# Fitting a minibinder to a Nocardiaceae antitoxin

How does a protein grip helices that mix small alanines and glycine with leucines and charged side chains? Nonpolar surface gains from being covered, while charges need water or a partner. That is the problem posed by this site on an antitoxin from Nocardiaceae.

The target, possibly one domain of the protein: MLDPRVLDNNELEAELAALRRGRDAAMDEGARDVSTADTDHLIARFEDEIRRRHQDGESDQPSTDLP

The starting design, a helical minibinder of 78 residues: SERRRLRRALRIAVTEYLIYAFLGLEPPEEVSREFERHLERSGAYGLLDEFKERAEKAKSIEEVFDLAEEIADEILAA

Folding the sequences together gives this model.
Amino acid sequence: MLDPRVLDNNELEAELAALRRGRDAAMDEGARDVSTADTDHLIARFEDEIRRRHQDGESDQPSTDLP
Amino acid sequence: SERRRLRRALRIAVTEYLIYAFLGLEPPEEVSREFERHLERSGAYGLLDEFKERAEKAKSIEEVFDLAEEIADEILAA
């Protein structure tokens, strides 16, 4: 099960960008079905996690990051 | 470690490719090329169609991320 909280900032931003590109491409095809809705939901979860890290402080990293 | 860094880069490349496959879209050339380069290096290129098909049959985008973890592990174990 996917949990954005386990990703480091580089992963989080890369994966969010990939999700947005895919969603945008699907919308260009005029596809607003279940697949697009799931993508929107996951994007929101990634955005929420980024927002939490900014609210908690500038360089807050998830505790599960393996430096 | 370089192993963890390699796995992370691979998983990110795999994930983006699988996102397009899940959505029924053709991935951009650079996305396809990056993923295929990893497959060729690992001798897993013959599995490309199988990976694509599994992503297309996924029930949710979250399952695509689970598949990407599995596929990255399979590629690195090759």

Every structure and effect on binding here is computed, not measured. Each mutant is made from, and compared with, the working design, meaning the best so far.

## 1. F65D and D66Y

In binder helix 4, F65 rests against target L2, E15, L19, L42 and F46, while D66 touches target M1. What is the expected effect of F65D with D66Y?

Result: Binding is likely to be greatly impaired, and no reliable pose emerges. Placing a carboxylate in a largely nonpolar patch is a plausible cause, though the two mutations cannot be separated.

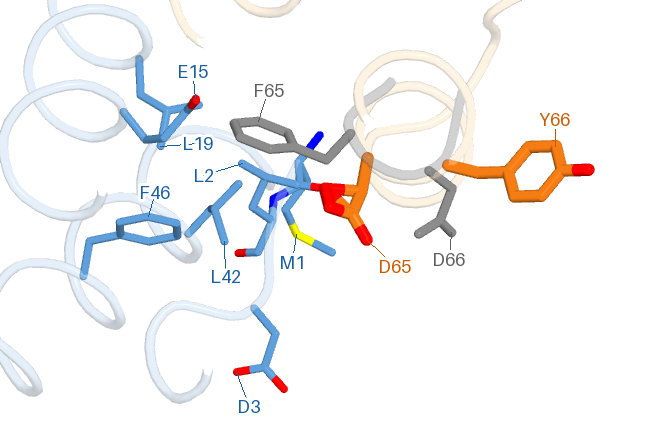
F65D and D66Y near target M1, L2, L19, L42 and F46, with old side chains gray, new ones orange and target residues blue. The close-ups each come from a single predicted structure, whose polar contacts are dashed; the text counts only contacts that most of the models share.

## 2. E16N

E16, in binder helix 1, lies against target A18 and forms a salt bridge with target R21. A colleague thinks E16N binds more poorly than the working design. Does the prediction agree?

Result: Yes, predicted binding is far weaker, with no dependable placement. Asparagine cannot form the salt bridge, but whether that or another of its properties is responsible is unclear.

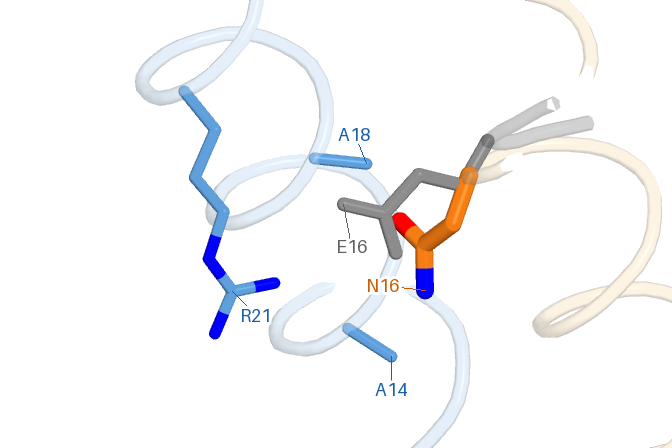
E16N beside target A14, A18 and R21.

## 3. R8H and F65K

R8, in binder helix 1, pairs with target D8 and touches target E11, while binder F65 covers the patch around target L19 and L42. Could R8H with F65K weaken the interaction?

Result: Yes, it likely weakens it severely, leaving the complex uncertain. Lysine may suit the nonpolar patch no better than aspartate, although losing the arginine could also contribute.

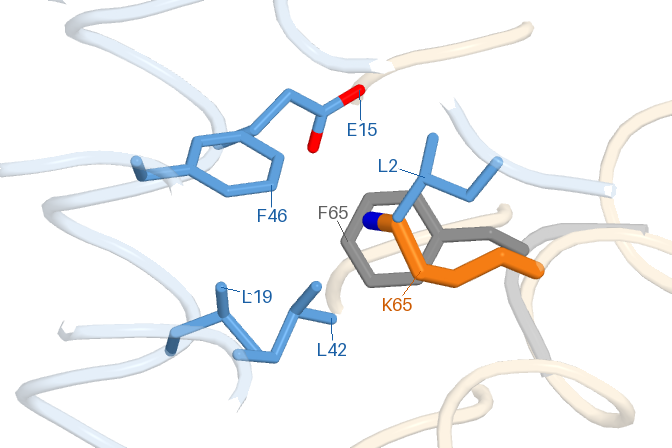
F65K, laid onto the working design's pose, with target L2, E15, L19, L42 and F46.

## 4. I12K and I61R

Binder I12, in helix 1, touches target A14. Binder I61, in helix 4, sits against target L19, D38 and L42. How should I12K with I61R compare with the working design?

Result: Modelled binding is far worse, and the binder finds no convincing position. Both mutations put long, charged chains where compact hydrocarbons made contact, and either might disrupt the fit.

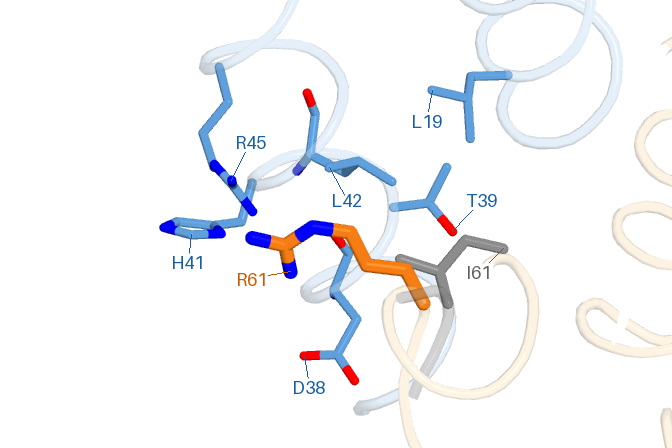
I61R, superimposed on the working design's pose, near target L19, D38, L42 and R45.

## 5. I19F and H38Y

Binder I19, in helix 1, meets target A18 and L19. Binder H38, in helix 2, makes no lasting target contact. Would you share a colleague's view that I19F with H38Y binds more poorly?

Result: Yes, it is predicted to be weaker. F19 touches target L19, G22 and T39, while Y38 still has no stable contact. Elsewhere the binder gains backbone hydrogen bonds to target R32 but loses salt bridges to target E11 and R45. The larger ring may shift the whole interface, though it is not tested alone.

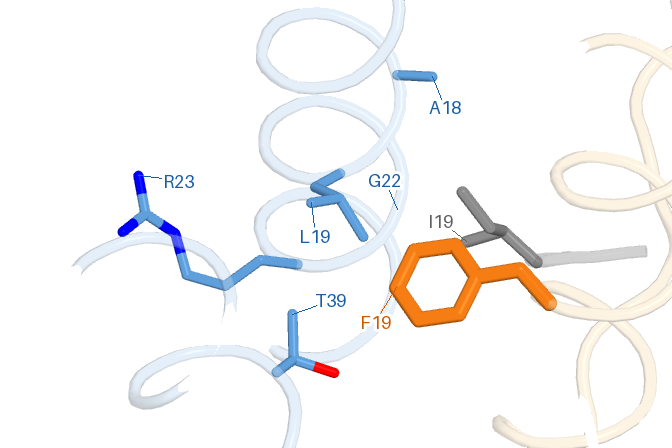
I19F among target A18, L19, G22 and T39.

## 6. Y20E

Y20, in binder helix 1, lies over target G22. Could Y20E loosen the interaction?

Result: Yes, the expected loss is large, and no trustworthy pose remains. Glycine leaves the target's backbone exposed, and an aromatic ring probably covers that surface better than a carboxylate that needs water.

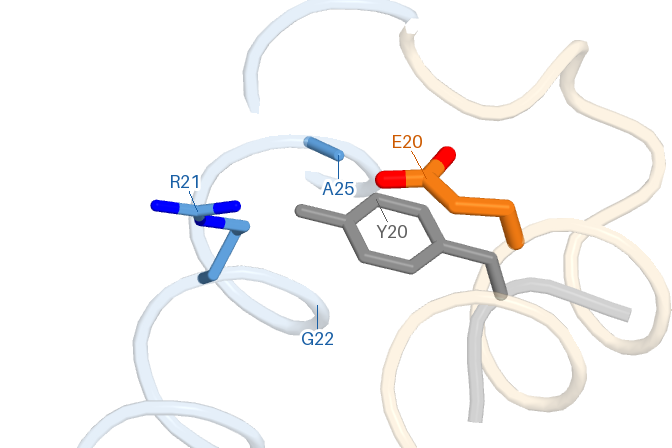
Y20E opposite target R21, G22 and A25.

## 7. E16L

Binder E16 touches target A18 and pairs with target R21. What binding outcome is expected for E16L?

Result: Binding is likely much impaired, with no well-defined complex. A branched hydrocarbon may be a poor neighbor for the target's arginine, but there are no reliable contacts to confirm this.

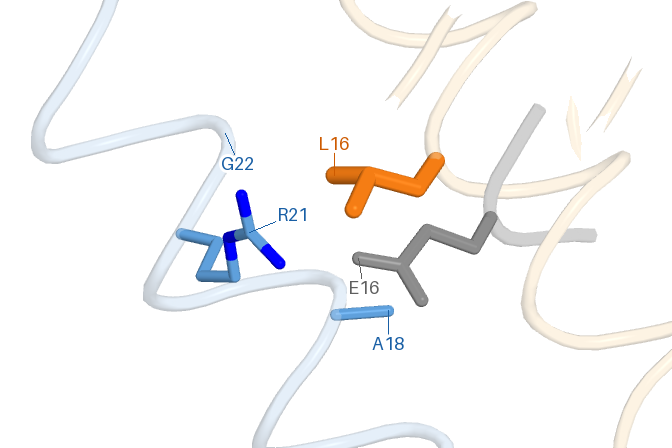
E16L beside target A18, R21 and G22.

## 8. I19L

Binder I19 sits against target A18 and L19. A colleague expects even its isomer, in I19L, to bind more poorly. Is that borne out?

Result: Yes, computed binding is far weaker, and the binder cannot be placed with confidence. Leucine keeps the size and hydrophobicity but branches farther from the backbone, which suggests that this position depends on shape.

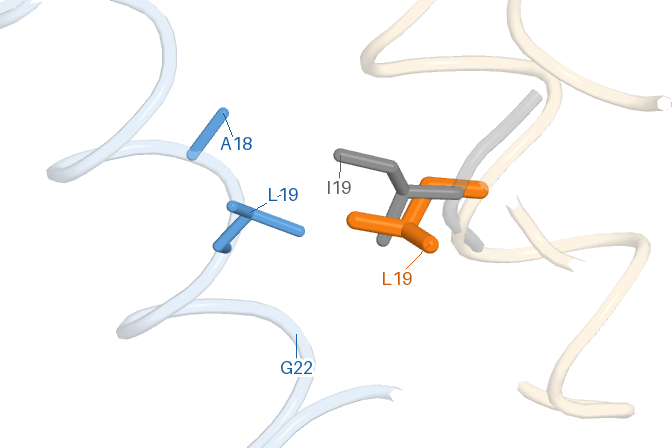
I19L against target A18, L19 and G22.

## 9. L23F

L23, near the end of binder helix 1, touches target G22 and S35. Could L23F weaken the interaction?

Result: Unlikely; it is predicted to strengthen it, and L23F joins the working design. The ring keeps target G22, gives up S35, and reaches target A26, A31, V34, T36 and T39. It appears to fill the corner where two target helices and their connecting loop meet, and where small side chains leave room.

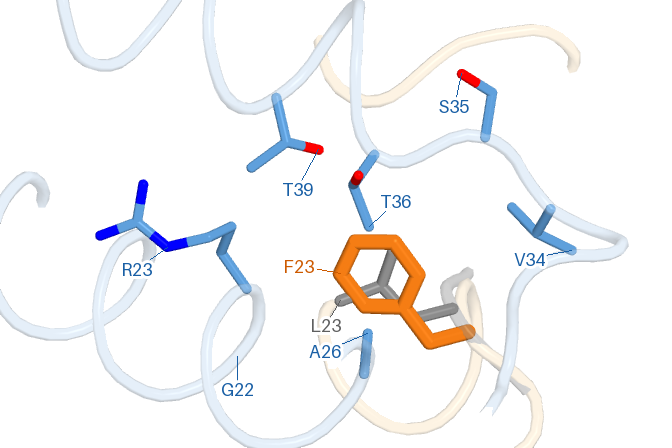
L23F with target G22, A26, V34, S35, T36 and T39.

## 10. E16S and F22Y

In the working design, binder E16 still contacts target A18 and R21, and binder F22, in helix 1, leans on target V34. What is expected of E16S with F22Y?

Result: Binding is likely comparable, and neither mutation is kept. S16 loses the salt bridge and only grazes its neighbors. Y22 keeps V34 and hydrogen-bonds to target D38, while binder I61 gains a backbone hydrogen bond to that aspartate and touches target T39. Gains may offset losses, or both may matter little.

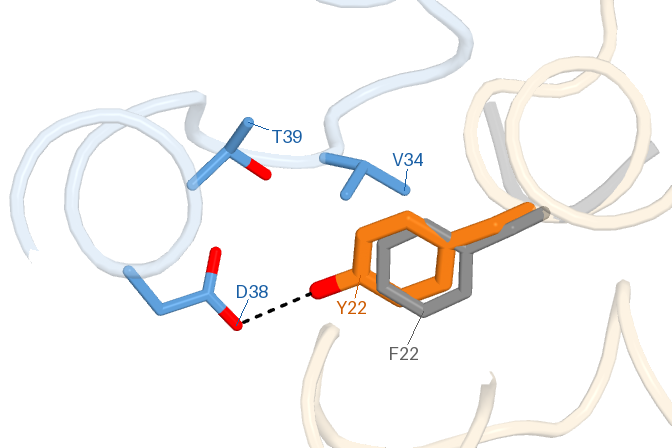
F22Y near target V34, D38 and T39.

## 11. E16D and L25F

Binder E16 pairs with target R21, and L25, in the loop after binder helix 1, rests on target A25, A26 and E29. Does E16D with L25F bind more poorly, as a colleague suspects?

Result: Yes, predicted binding falls. Yet D16 retains the salt bridge and the contact with target A18, and F25 adds target A31 to the leucine's partners. The contacts do not explain the decline, and neither mutation can be singled out.

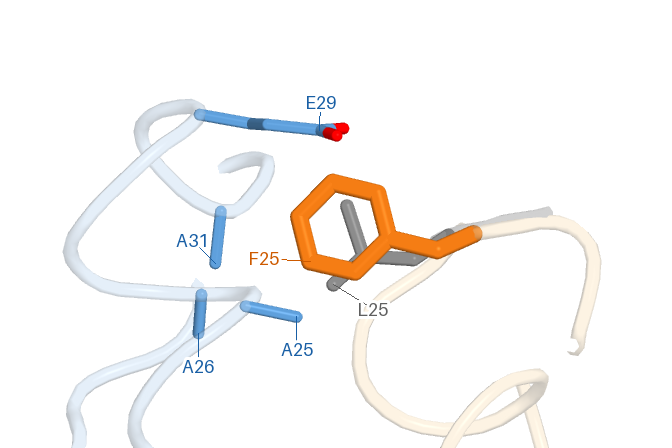
L25F beside target A25, A26, E29 and A31.

## 12. I12L

Binder I12 rests on target A14. Might I12L weaken the interaction?

Result: Unlikely; modelled binding stays similar, and isoleucine is retained. L12 touches target A14 and also E15. This position seems less sensitive to branching than binder position 19.

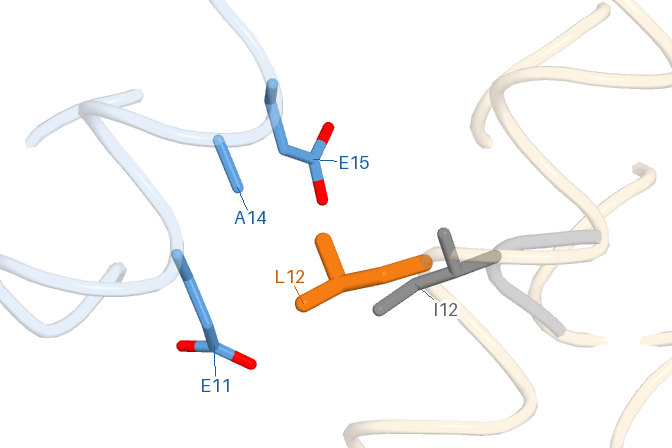
I12L near target E11, A14 and E15.

## 13. E16N and F65I

Binder E16 meets target A18 and R21, while binder F65 now covers target L2, E15, L19 and L42. How is E16N with F65I expected to fare?

Result: Binding is likely to be severely impaired. N16 keeps A18 without the salt bridge, and I65 reaches only L2, although binder Y20 gains contact with target A25. Isoleucine seems too short to span the patch, but E16N was damaging alone in the starting design and may contribute here.

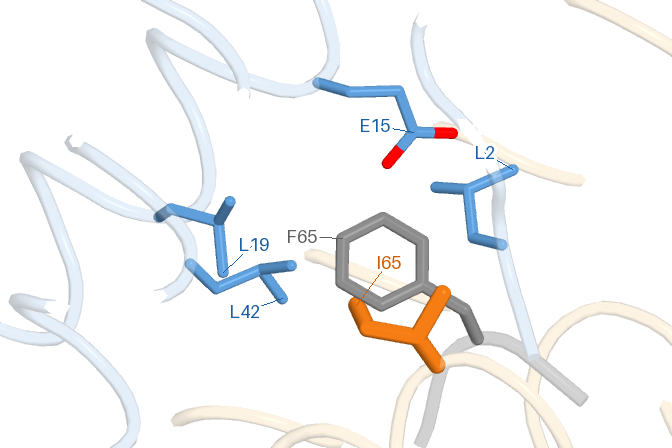
F65I facing target L2, E15, L19 and L42.

## 14. E16S

Binder E16 lies on target A18 and bridges to target R21. A colleague thinks E16S alone binds more poorly. What is your opinion?

Result: Predicted binding is comparable, and the working design stays unchanged. S16 merely brushes A18 and R21, so the salt bridge appears dispensable, at least with binder F23 present. Asparagine and leucine were tested singly only before L23F, so their different outcomes could reflect either the side chain or the background.

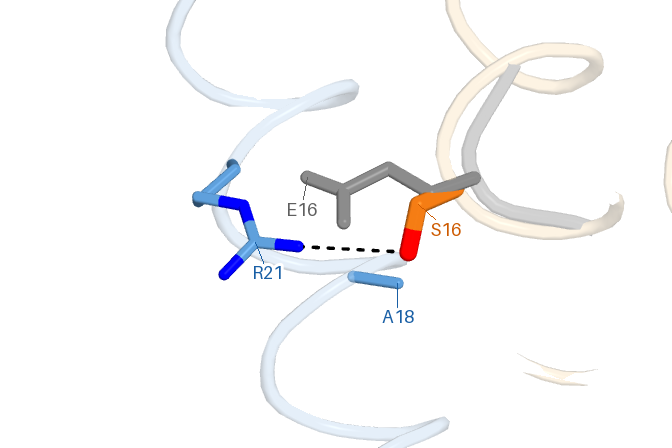
E16S beside target A18 and R21.

## 15. I19R

Binder I19 contacts the nonpolar side chains of target A18 and L19. Could I19R weaken binding?

Result: Yes, it is expected to weaken it greatly, and no credible pose results. Arginine probably brings too much length and a charge that is costly to bury, consistent with a site fitted closely to isoleucine.

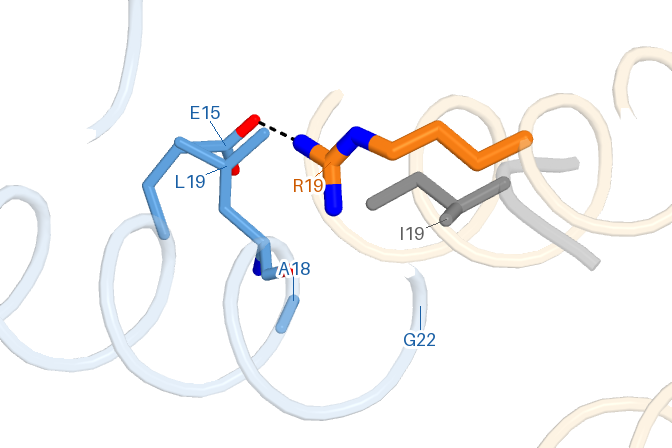
I19R among target E15, A18, L19 and G22.

## 16. T15H and F23S

Binder T15, in helix 1, touches target E15. Binder F23 nestles among target G22, A26, A31, V34, T36 and T39. What outcome is expected for T15H with F23S?

Result: Computed binding is far poorer, with no settled arrangement of the partners. Serine would presumably leave the ring's corner empty, and histidine might crowd the target helix, but their shares are unknown.

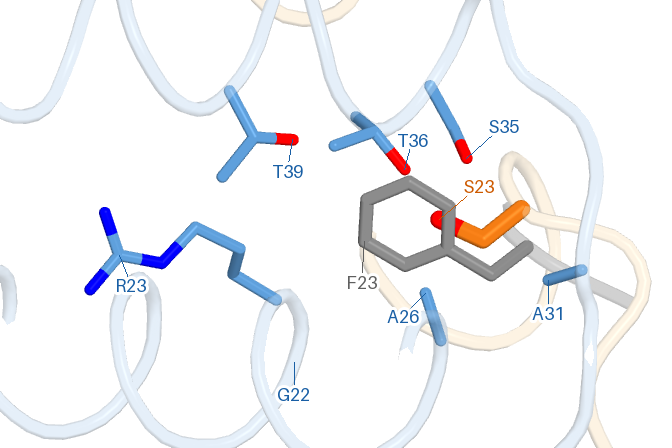
F23S with target G22, A26, A31, T36 and T39.

## 17. Y20W and F22Y

In the working design, binder Y20 only skims target R21, G22 and A25, and binder F22 touches target V34. Is a colleague justified in thinking that Y20W with F22Y binds more poorly?

Result: No, it is predicted to bind more strongly, and both mutations are kept. W20 settles on target A25, Y22 stays on V34 without the hydrogen bond seen in mutant 10, and binder F23 gains target R23. The broader indole may cover the helix better, but Y20W is never tested alone, so the gain belongs to the pair.

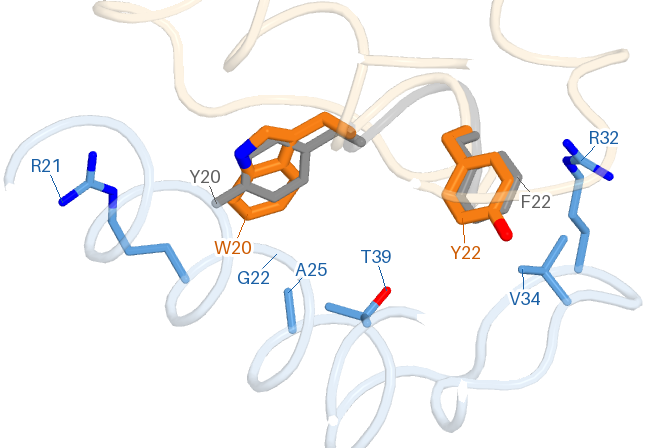
Y20W and F22Y near target R21, G22, A25, R32, V34 and T39.

## What this target wants from a binder

The best design overall carries Y20W, F22Y and L23F. Its interface is confidently modelled, and its predicted binding is far better than that of the starting design.

Its sequence: SERRRLRRALRIAVTEYLIWAYFGLEPPEEVSREFERHLERSGAYGLLDEFKERAEKAKSIEEVFDLAEEIADEILAA

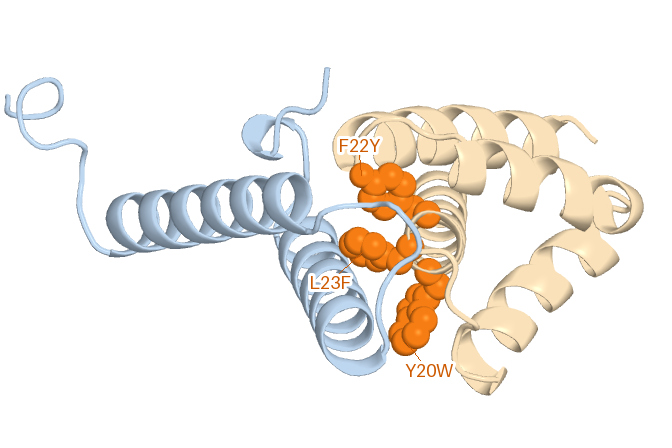
The whole final complex, with the target pale blue, the binder pale orange and the side chains changed by Y20W, F22Y and L23F as orange spheres.

The predictions favor aromatic side chains toward the end of binder helix 1, where the target's residues are small: phenylalanine at 23, and tryptophan at 20 together with tyrosine at 22. They also favor a nonpolar center, with binder I19, I61 and F65 gathered around target L19. Binder position 19 prefers isoleucine even to leucine, whereas position 12 accepts either. Binder T15 and L25 add packing, though neither is varied alone.

Around this center, binder R8 pairs with target D8, binder R11 with target E11 and E15, and binder E62 with target R45, but the individual value of these bridges is untested. Binder E16 pairs with target R21, yet serine serves about as well once F23 is present.

The predictions argue against charge at binder positions 19 and 20, and against asparagine or leucine at 16. On the less certain evidence of double mutants, they also discourage charge at 12, 61 and 65, and smaller side chains at 23 and 65. Extra contacts alone do not ensure better predicted binding, so each side chain has to be judged by how it suits the surface it covers.